# Side-chain chemistry at a helical site on a DUF4351 protein

The site studied here, on a DUF4351 domain-containing protein from Chroococcales, intersperses aliphatic and aromatic side chains with charged ones. A partner must therefore cover nonpolar surface without stranding the polar groups beside it. The starting binder was a helical minibinder of 88 residues.

Target sequence: MRTFYPMSNHLQYQRLSQSQQEKMSALSDALSSVLNYGEEGLLIAIQILNNEKGQMRLSAYDLLWEKLDDIGKKKLIKLLLKS

Starting binder: ELKKLEKKLERIEKTGDEEDLEELAEIIKREFKRKSFQLINIKKEIRDNEDSEELRKKKKEIKKDFKEFVKAADKIEKRIKKALKELQ

Backbone model:
């Protein structure tokens, strides 16, 4: 889901949309890459969440949740509950 | 609040309504997200500040709350699966 729609080259739209879109795409690629490595990949994904702030953190969680199957979601929650 | 969720669960058990199922799933997802960040945030607060008994107690409460929610979500899932199988 995009934070706002791609439109014609309005200065206001370009300042907000382009930077956020580039970050979201990079984030999605990073999450997809690390999730190929099982539990260690999932730990790195949690680090990615810790490094993001504000709305990007919330969006990163949504991306992670969407990419995980039910087994992966249960592993994520188990890892979060470890000390 | 729990009465509202219980009514939705009862409706799903009787009808298997797809919209009710989707709404329930979204509620559960939002709560997992909220509790996940509570735990992530308290762990970061402990790491970034002097370790204290107050912060450790808060983390323990957040973990207990999250564990209780995981158990509740699991019970809801089992209740729904059983009800949907009976509707078939």
């Amino acid at each position: 889901m995009r934070t706002f729609y791609p439109m014609s080259n309005h200065l206001q739209y370009q300042r907000l949309s382009q930077s956020q879109q580039e970050k979201m795409s990079a984030l999605s690629d990073a999450l997809s890459s690390v999730l190929n490595y099982g539990e260690e990949g999932l730990l790195i994904a949690i680090q990615i969440l810790n490094n993001e702030k504000g709305q990007m953190r919330l969006s990163a969680y949504d991306l992670l949740w969407e990419k995980l199957d039910d087994i992966g979601k249960k592993k994520l929650i188990k890892l979060l509950l470890k000390s | 609040e729990l009465k509202k969720l219980e009514k939705k669960l009862e409706r799903i058990e009787k009808t298997g309504d797809e919209e009710d199922l989707e709404e329930l799933a979204e509620i559960i997802k939002r709560e997992f997200k909220r509790k996940s960040f509570q735990l992530i945030n308290i762990k970061k607060e402990i790491r970034d500040n002097e370790d204290s008994e107050e912060l450790r107690k808060k983390k323990k409460e957040i973990k207990k709350d999250f564990k209780e929610f995981v158990k509740a979500a699991d019970k809801i899932e089992k209740r729904i699966k059983k009800a949907l199988k009976e509707l078939q």

All structures and outcomes were computed, by evaluating predicted interfaces, and none was measured.

Initially, binder helix 2 lay against target Arg57, Leu58, Tyr61 and Trp65, and shared target Ile77, Leu80 and Leu81 with helix 3. Every mutation below was made in the binder, starting from the running best.

## 1. Positions 40 and 41

With isoleucine 40 to histidine and asparagine 41 to tryptophan, predicted binding deteriorated. His40 hydrogen-bonded to target Asn50 and added contact with Tyr61, but Trp41 merely rested against target Arg57, where asparagine had formed a hydrogen bond. That loss, or the accompanying shift in pose, may have outweighed the gains.

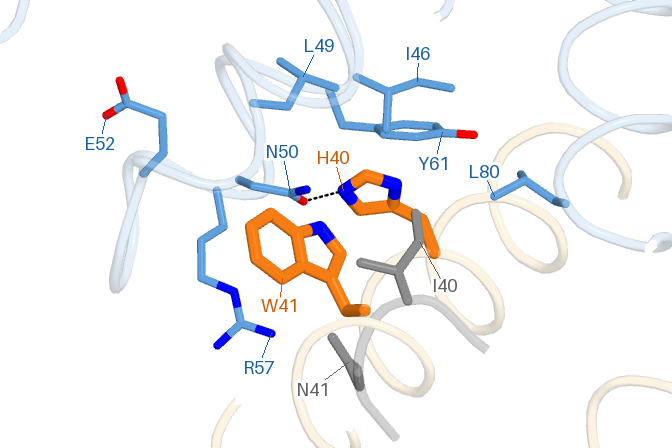
Isoleucine 40 to histidine and asparagine 41 to tryptophan near target Asn50, Arg57 and Tyr61, with old side chains gray, new ones orange and target residues blue. These views use one predicted model apiece and draw its polar contacts as dashes; the text follows the consensus of the predictions, so the two can differ.

## 2. Positions 40, 66 and 67

Isoleucine 40 to proline, phenylalanine 66 to leucine and lysine 67 to leucine gave a far looser modelled hold than the running best. All three retained contact among target Ile77, Leu80 and Leu81, although the pose shifted. Proline lacks the amide hydrogen that a helix needs, making distortion of helix 2 a plausible cause.

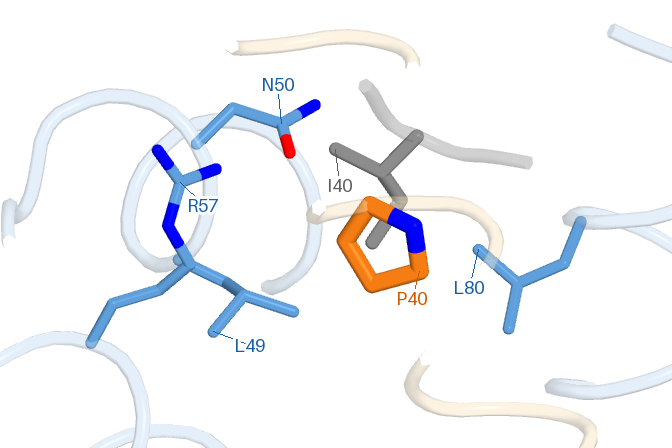
Isoleucine 40 to proline beside target Arg57 and Leu80.

## 3. Positions 32 and 41

The variant with phenylalanine 32 to leucine and asparagine 41 to aspartate tied on predicted affinity. Leu32 still touched target Trp65 but no longer reached Ile77, while Asp41 turned the hydrogen bond with target Arg57 into a salt bridge. The two effects may have cancelled.

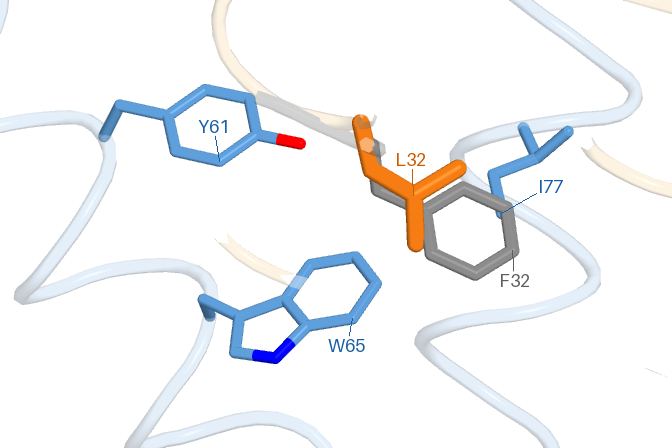
Phenylalanine 32 to leucine near target Trp65 and Ile77.

## 4. Positions 29 and 37

Computationally, the binder carrying lysine 29 to serine and phenylalanine 37 to methionine bound comparably to the running best. In a shifted pose, Ser29 gave up a salt bridge to target Glu66 but hydrogen-bonded to Trp65. Met37 kept target Arg57 and Tyr61 while losing Leu58. Neither original side chain appeared indispensable.

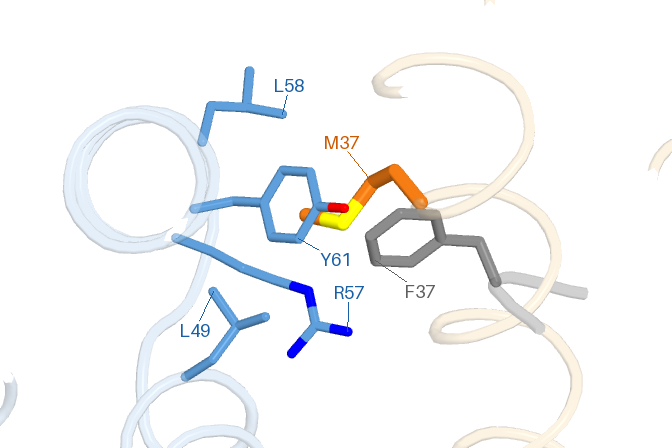
Phenylalanine 37 to methionine beside target Arg57, Leu58 and Tyr61.

## 5. Positions 40 and 67

With isoleucine 40 to phenylalanine and lysine 67 to arginine, predicted binding improved, and both were carried forward. Isoleucine had touched only target Leu80, whereas the ring also reached Leu49, Asn50, Arg57 and Tyr61, apparently filling a recess that had stood partly empty. Arg67 added a hydrogen bond to the backbone of target Leu81, so the gain may have been shared.

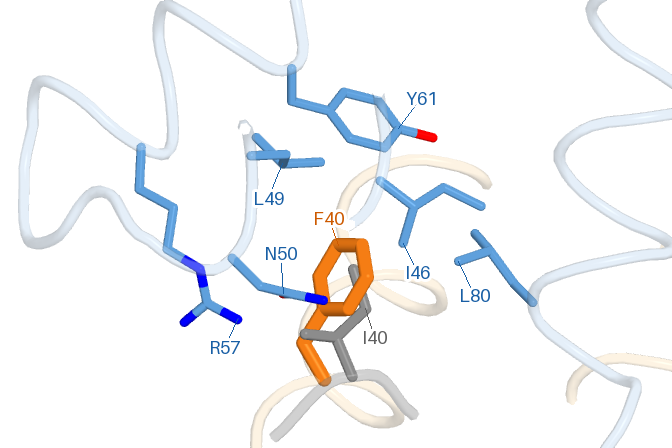
Isoleucine 40 to phenylalanine among target Leu49, Asn50, Arg57, Tyr61 and Leu80.

## 6. Positions 29 and 70

Lysine 29 to tryptophan and valine 70 to tyrosine gave a firmer modelled hold, and this variant became the running best. Trp29 forfeited the salt bridge to target Glu66 but spread across Trp65, Asp70, Lys73 and Lys74; an indole suits both aromatic neighbours and the methylene chains of lysines. Tyr70 settled against target Ile77, which valine had only grazed. The pose also shifted, and the contributions could not be separated.

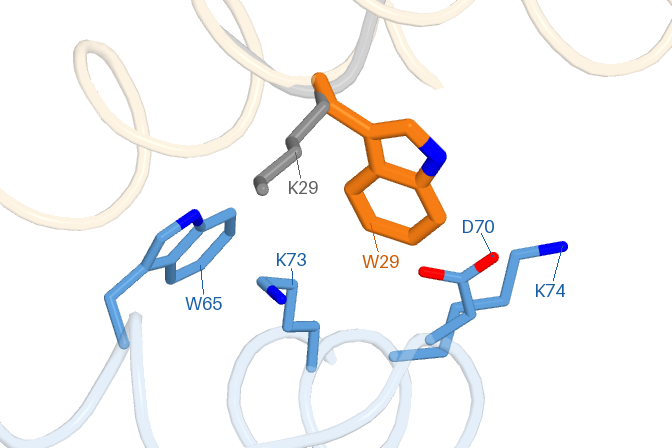
Lysine 29 to tryptophan near target Trp65, Asp70, Lys73 and Lys74, with the old binder superimposed on the new pose.

## 7. Positions 37 and 40

Phenylalanine 37 to leucine with phenylalanine 40 to tyrosine tied with the running best on predicted affinity. Leu37 preserved the packing against target Leu58 and Tyr61. Tyr40 hydrogen-bonded to target Asn50 but lost Tyr61, and binder Asn41 and Lys44 each lost a hydrogen bond, suggesting an even exchange.

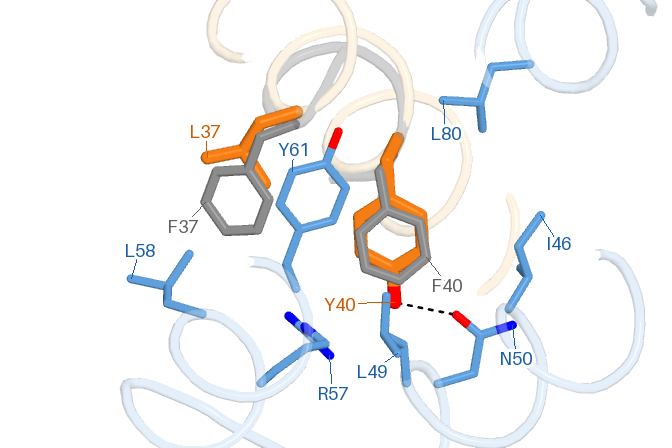
Phenylalanine 37 to leucine and phenylalanine 40 to tyrosine near target Asn50, Leu58 and Tyr61.

## 8. Positions 37 and 44

The binder carrying phenylalanine 37 to arginine and lysine 44 to glutamine was computed to bind comparably to the running best. Arg37 maintained the packing and added a salt bridge to target Asp62. Gln44 still hydrogen-bonded to target Asn50 and removed a positive charge near Arg57. However, binder Phe40 and Asn41 lost their hydrogen bonds to that arginine, perhaps offsetting the benefit.

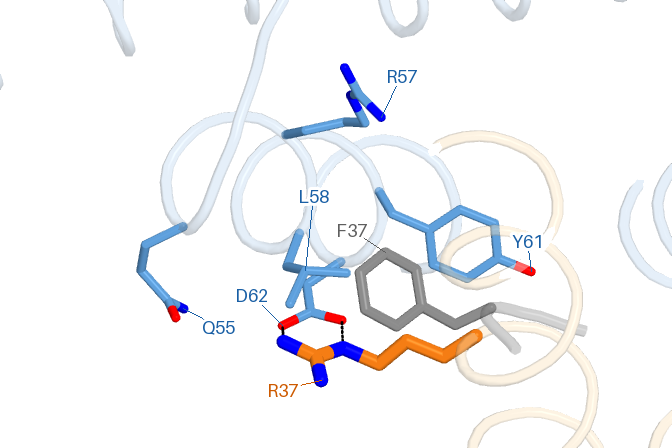
Phenylalanine 37 to arginine beside target Leu58, Tyr61 and Asp62.

## 9. Positions 32, 40 and 63

With phenylalanine 32 to histidine, phenylalanine 40 to lysine and lysine 63 to leucine, predicted binding deteriorated sharply and the binder adopted a different pose. His32 traded target Ile77 for Tyr61, Lys40 found no stable partner, and Leu63 left target Leu81. A cation was probably ill suited to the largely nonpolar recess beside target Arg57, though all three mutations removed contacts.

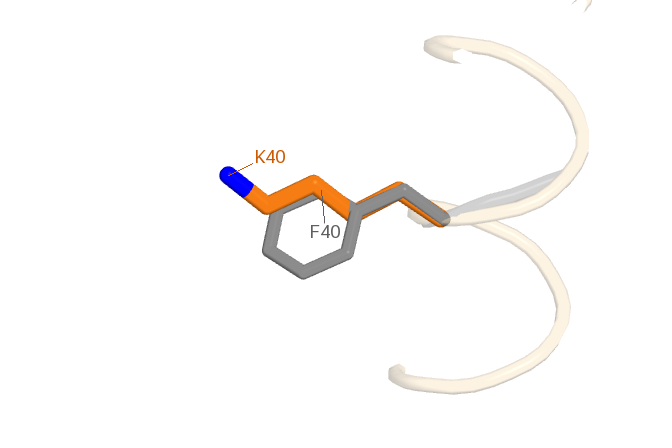
Phenylalanine 40 to lysine, with the old binder superimposed on the new pose and no target residue near enough to draw.

## 10. Positions 37 and 66

Phenylalanine 37 to valine and phenylalanine 66 to leucine left the modelled hold neither firmer nor looser. Val37 retained only target Tyr61, again suggesting that this position did not require a ring. Leu66 covered target Ile77 and Leu81 as phenylalanine had, which argued against it as the main cause of the decline in round 2.

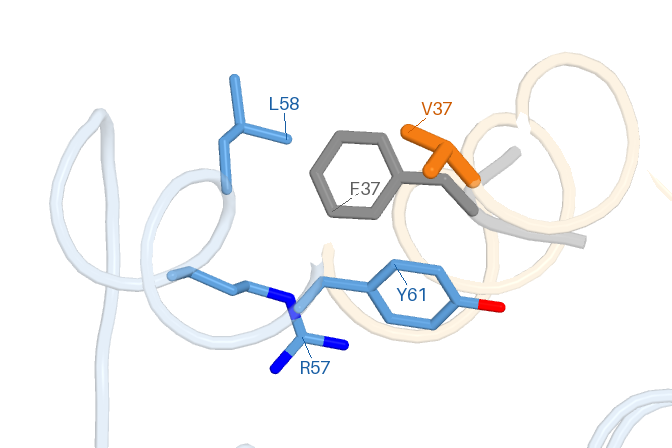
Phenylalanine 37 to valine near target Leu58 and Tyr61.

## 11. Positions 40 and 63

The variant with phenylalanine 40 to tyrosine and lysine 63 to glutamate lost on predicted affinity. Tyr40 remained in the recess and hydrogen-bonded to target Asn50, whereas Glu63 lost both the packing and the backbone hydrogen bond at target Leu81. Since tyrosine had been tolerated in round 7, glutamate was the likelier cause: a carboxylate cannot donate to the exposed carbonyls at the end of a helix.

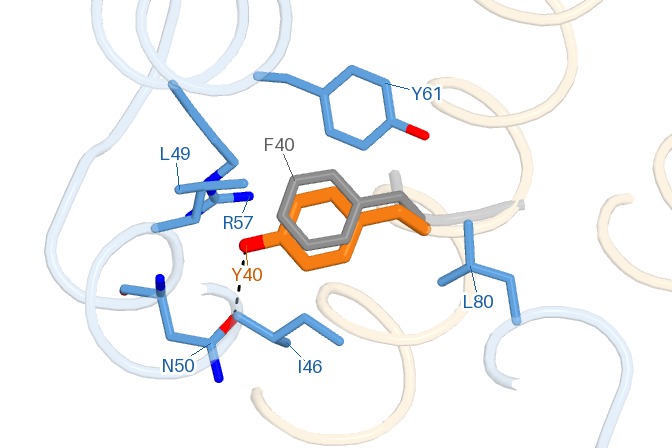
Phenylalanine 40 to tyrosine among target Leu49, Asn50, Arg57, Tyr61 and Leu80.

## 12. Positions 36, 37 and 39

Computationally, serine 36 to tryptophan, phenylalanine 37 to methionine and leucine 39 to methionine made binding far less favorable. No reliable pose emerged, so new contacts could not be assigned. Ser36 had hydrogen-bonded to target Tyr61, and Leu39 had lain against target Leu80 and Leu81. With Met37 tolerated in round 4, crowding by the bulky Trp36 was a reasonable but unproven explanation.

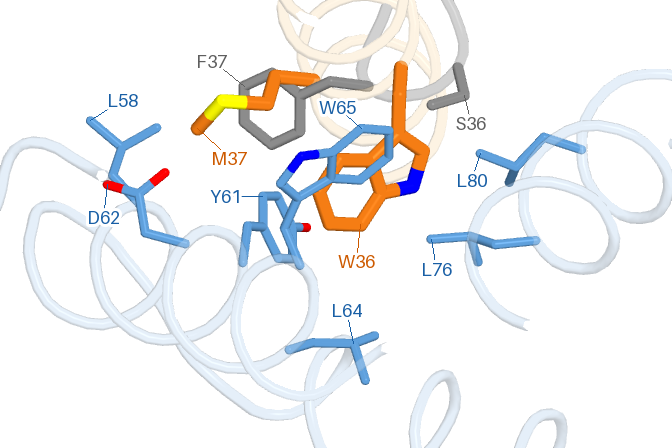
Serine 36 to tryptophan and phenylalanine 37 to methionine near target Leu58, Tyr61 and Trp65.

## 13. Positions 4, 47 and 66

With lysine 4 to glutamate, arginine 47 to lysine and phenylalanine 66 to leucine, predicted binding improved, and all three were retained. Neither Glu4 nor Lys47 engaged the target consistently, and Leu66 kept target Ile77 and Leu81. Binder Lys44 moved away from the like charge of target Arg57, and binder Tyr70 reached target Lys74, but Arg67 lost its hydrogen bond. These contacts did not clearly explain the gain.

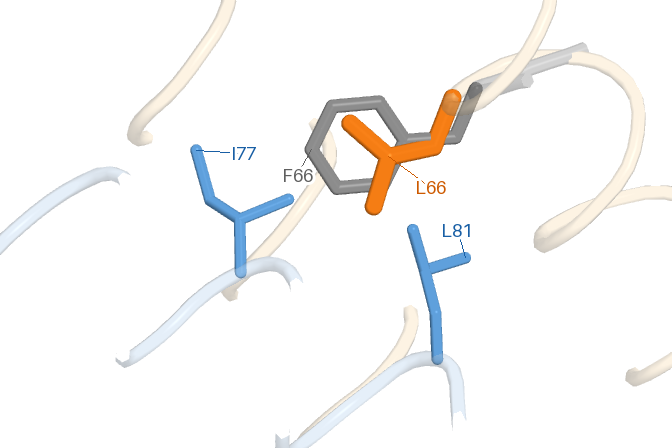
Phenylalanine 66 to leucine against target Ile77 and Leu81.

## 14. Positions 25 and 77

After alanine 25 to isoleucine and glutamate 77 to aspartate, the modelled hold was about as firm as that of the running best. Position 25 had no lasting target contact in either form. The shorter Asp77 lost the salt bridge to target Lys74, which suggested that this peripheral pairing contributed little.

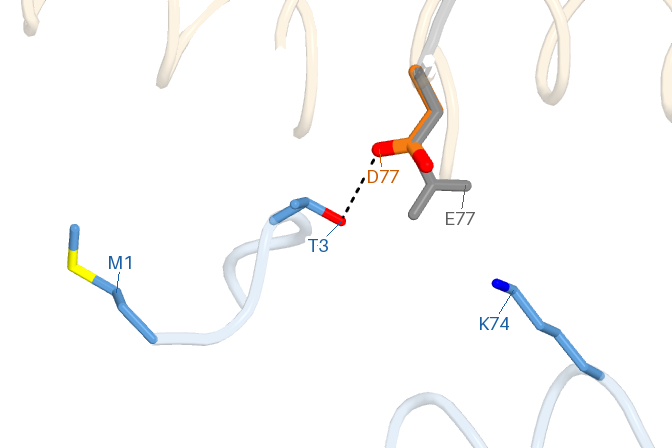
Glutamate 77 to aspartate near target Lys74.

## 15. Positions 43 and 66

Lysine 43 to arginine with leucine 66 to alanine lost heavily on predicted affinity. Arg43 lay against target Leu80 and Ser83 but lacked the lysine's hydrogen bond to the Leu80 backbone. Ala66 lost target Ile77 and scarcely reached Leu81. A methyl group probably left a gap that leucine or phenylalanine could fill, although the missing hydrogen bond may also have mattered.

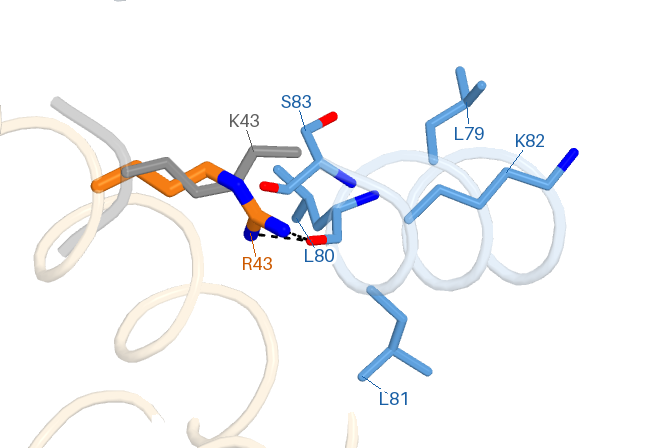
Lysine 43 to arginine near target Leu80 and Ser83.

## 16. Positions 29, 37 and 70

The binder carrying tryptophan 29 to tyrosine, phenylalanine 37 to histidine and tyrosine 70 to serine was computed to bind far less favorably than the running best. Tyr29 lost target Trp65 and Lys74, His37 lost Arg57, and Ser70 withdrew from Lys74 and Ile77. Given the earlier tolerance at position 37, shrinking the two aromatics introduced in round 6 was the likelier cause.

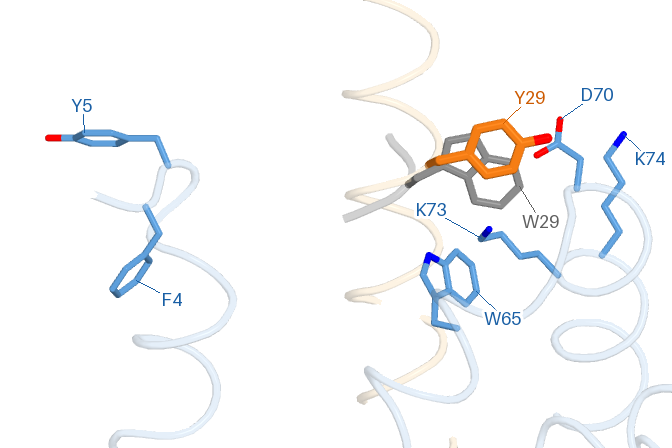
Tryptophan 29 to tyrosine near target Trp65, Asp70, Lys73 and Lys74.

## 17. Positions 77 and 80

With glutamate 77 to asparagine and isoleucine 80 to methionine, predicted binding persisted essentially unchanged. Asn77 gave up the salt bridge to target Lys74, echoing round 14, and neither residue at position 80 made sustained contact with the target.

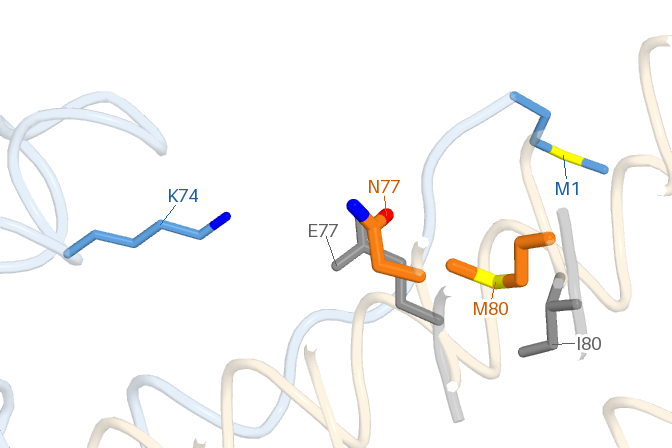
Glutamate 77 to asparagine and isoleucine 80 to methionine, shown with target Met1 and Lys74.

## What the predictions favor at this site

The best design was that of round 13, which also carried the mutations of rounds 5 and 6. It had a confidently modelled interface and was predicted to bind far better than the starting design.

Final binder: ELKELEKKLERIEKTGDEEDLEELAEIIWREFKRKSFQLFNIKKEIKDNEDSEELRKKKKEIKKDLREFYKAADKIEKRIKKALKELQ

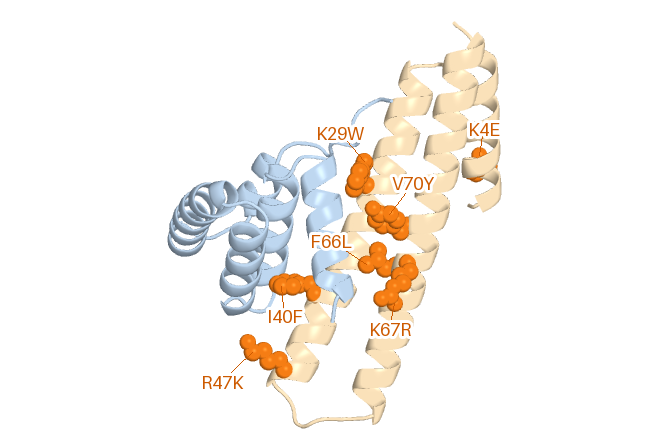
The final complex, with the target pale blue, the binder pale orange and side chains that differ from the start as orange spheres.

Because mutations were tested in groups, the preferences at single positions are inferences. The predictions favored large aromatics at three binder positions: Phe40, or possibly tyrosine, in the recess between target Leu49, Tyr61 and Leu80; Trp29 across target Trp65, Lys73 and Lys74; and Tyr70 against target Lys74 and Ile77. Hydrophobic side chains at binder positions 32, 39 and 66 completed the cover of target Trp65, Ile77, Leu80 and Leu81, with leucine sufficient at 66.

Among polar groups, the models favored keeping binder Lys43 and Lys63 as donors to the backbone of target Leu80 and Leu81, and the small Ser36 beside target Tyr61. Binder position 37 accepted varied side chains, and the salt bridge from position 77 seemed dispensable. The choices to avoid, each found in a variant predicted to bind less well, were above all proline or lysine at 40, tryptophan at 36, glutamate or leucine at 63, alanine at 66, and smaller side chains at 29 and 70 together.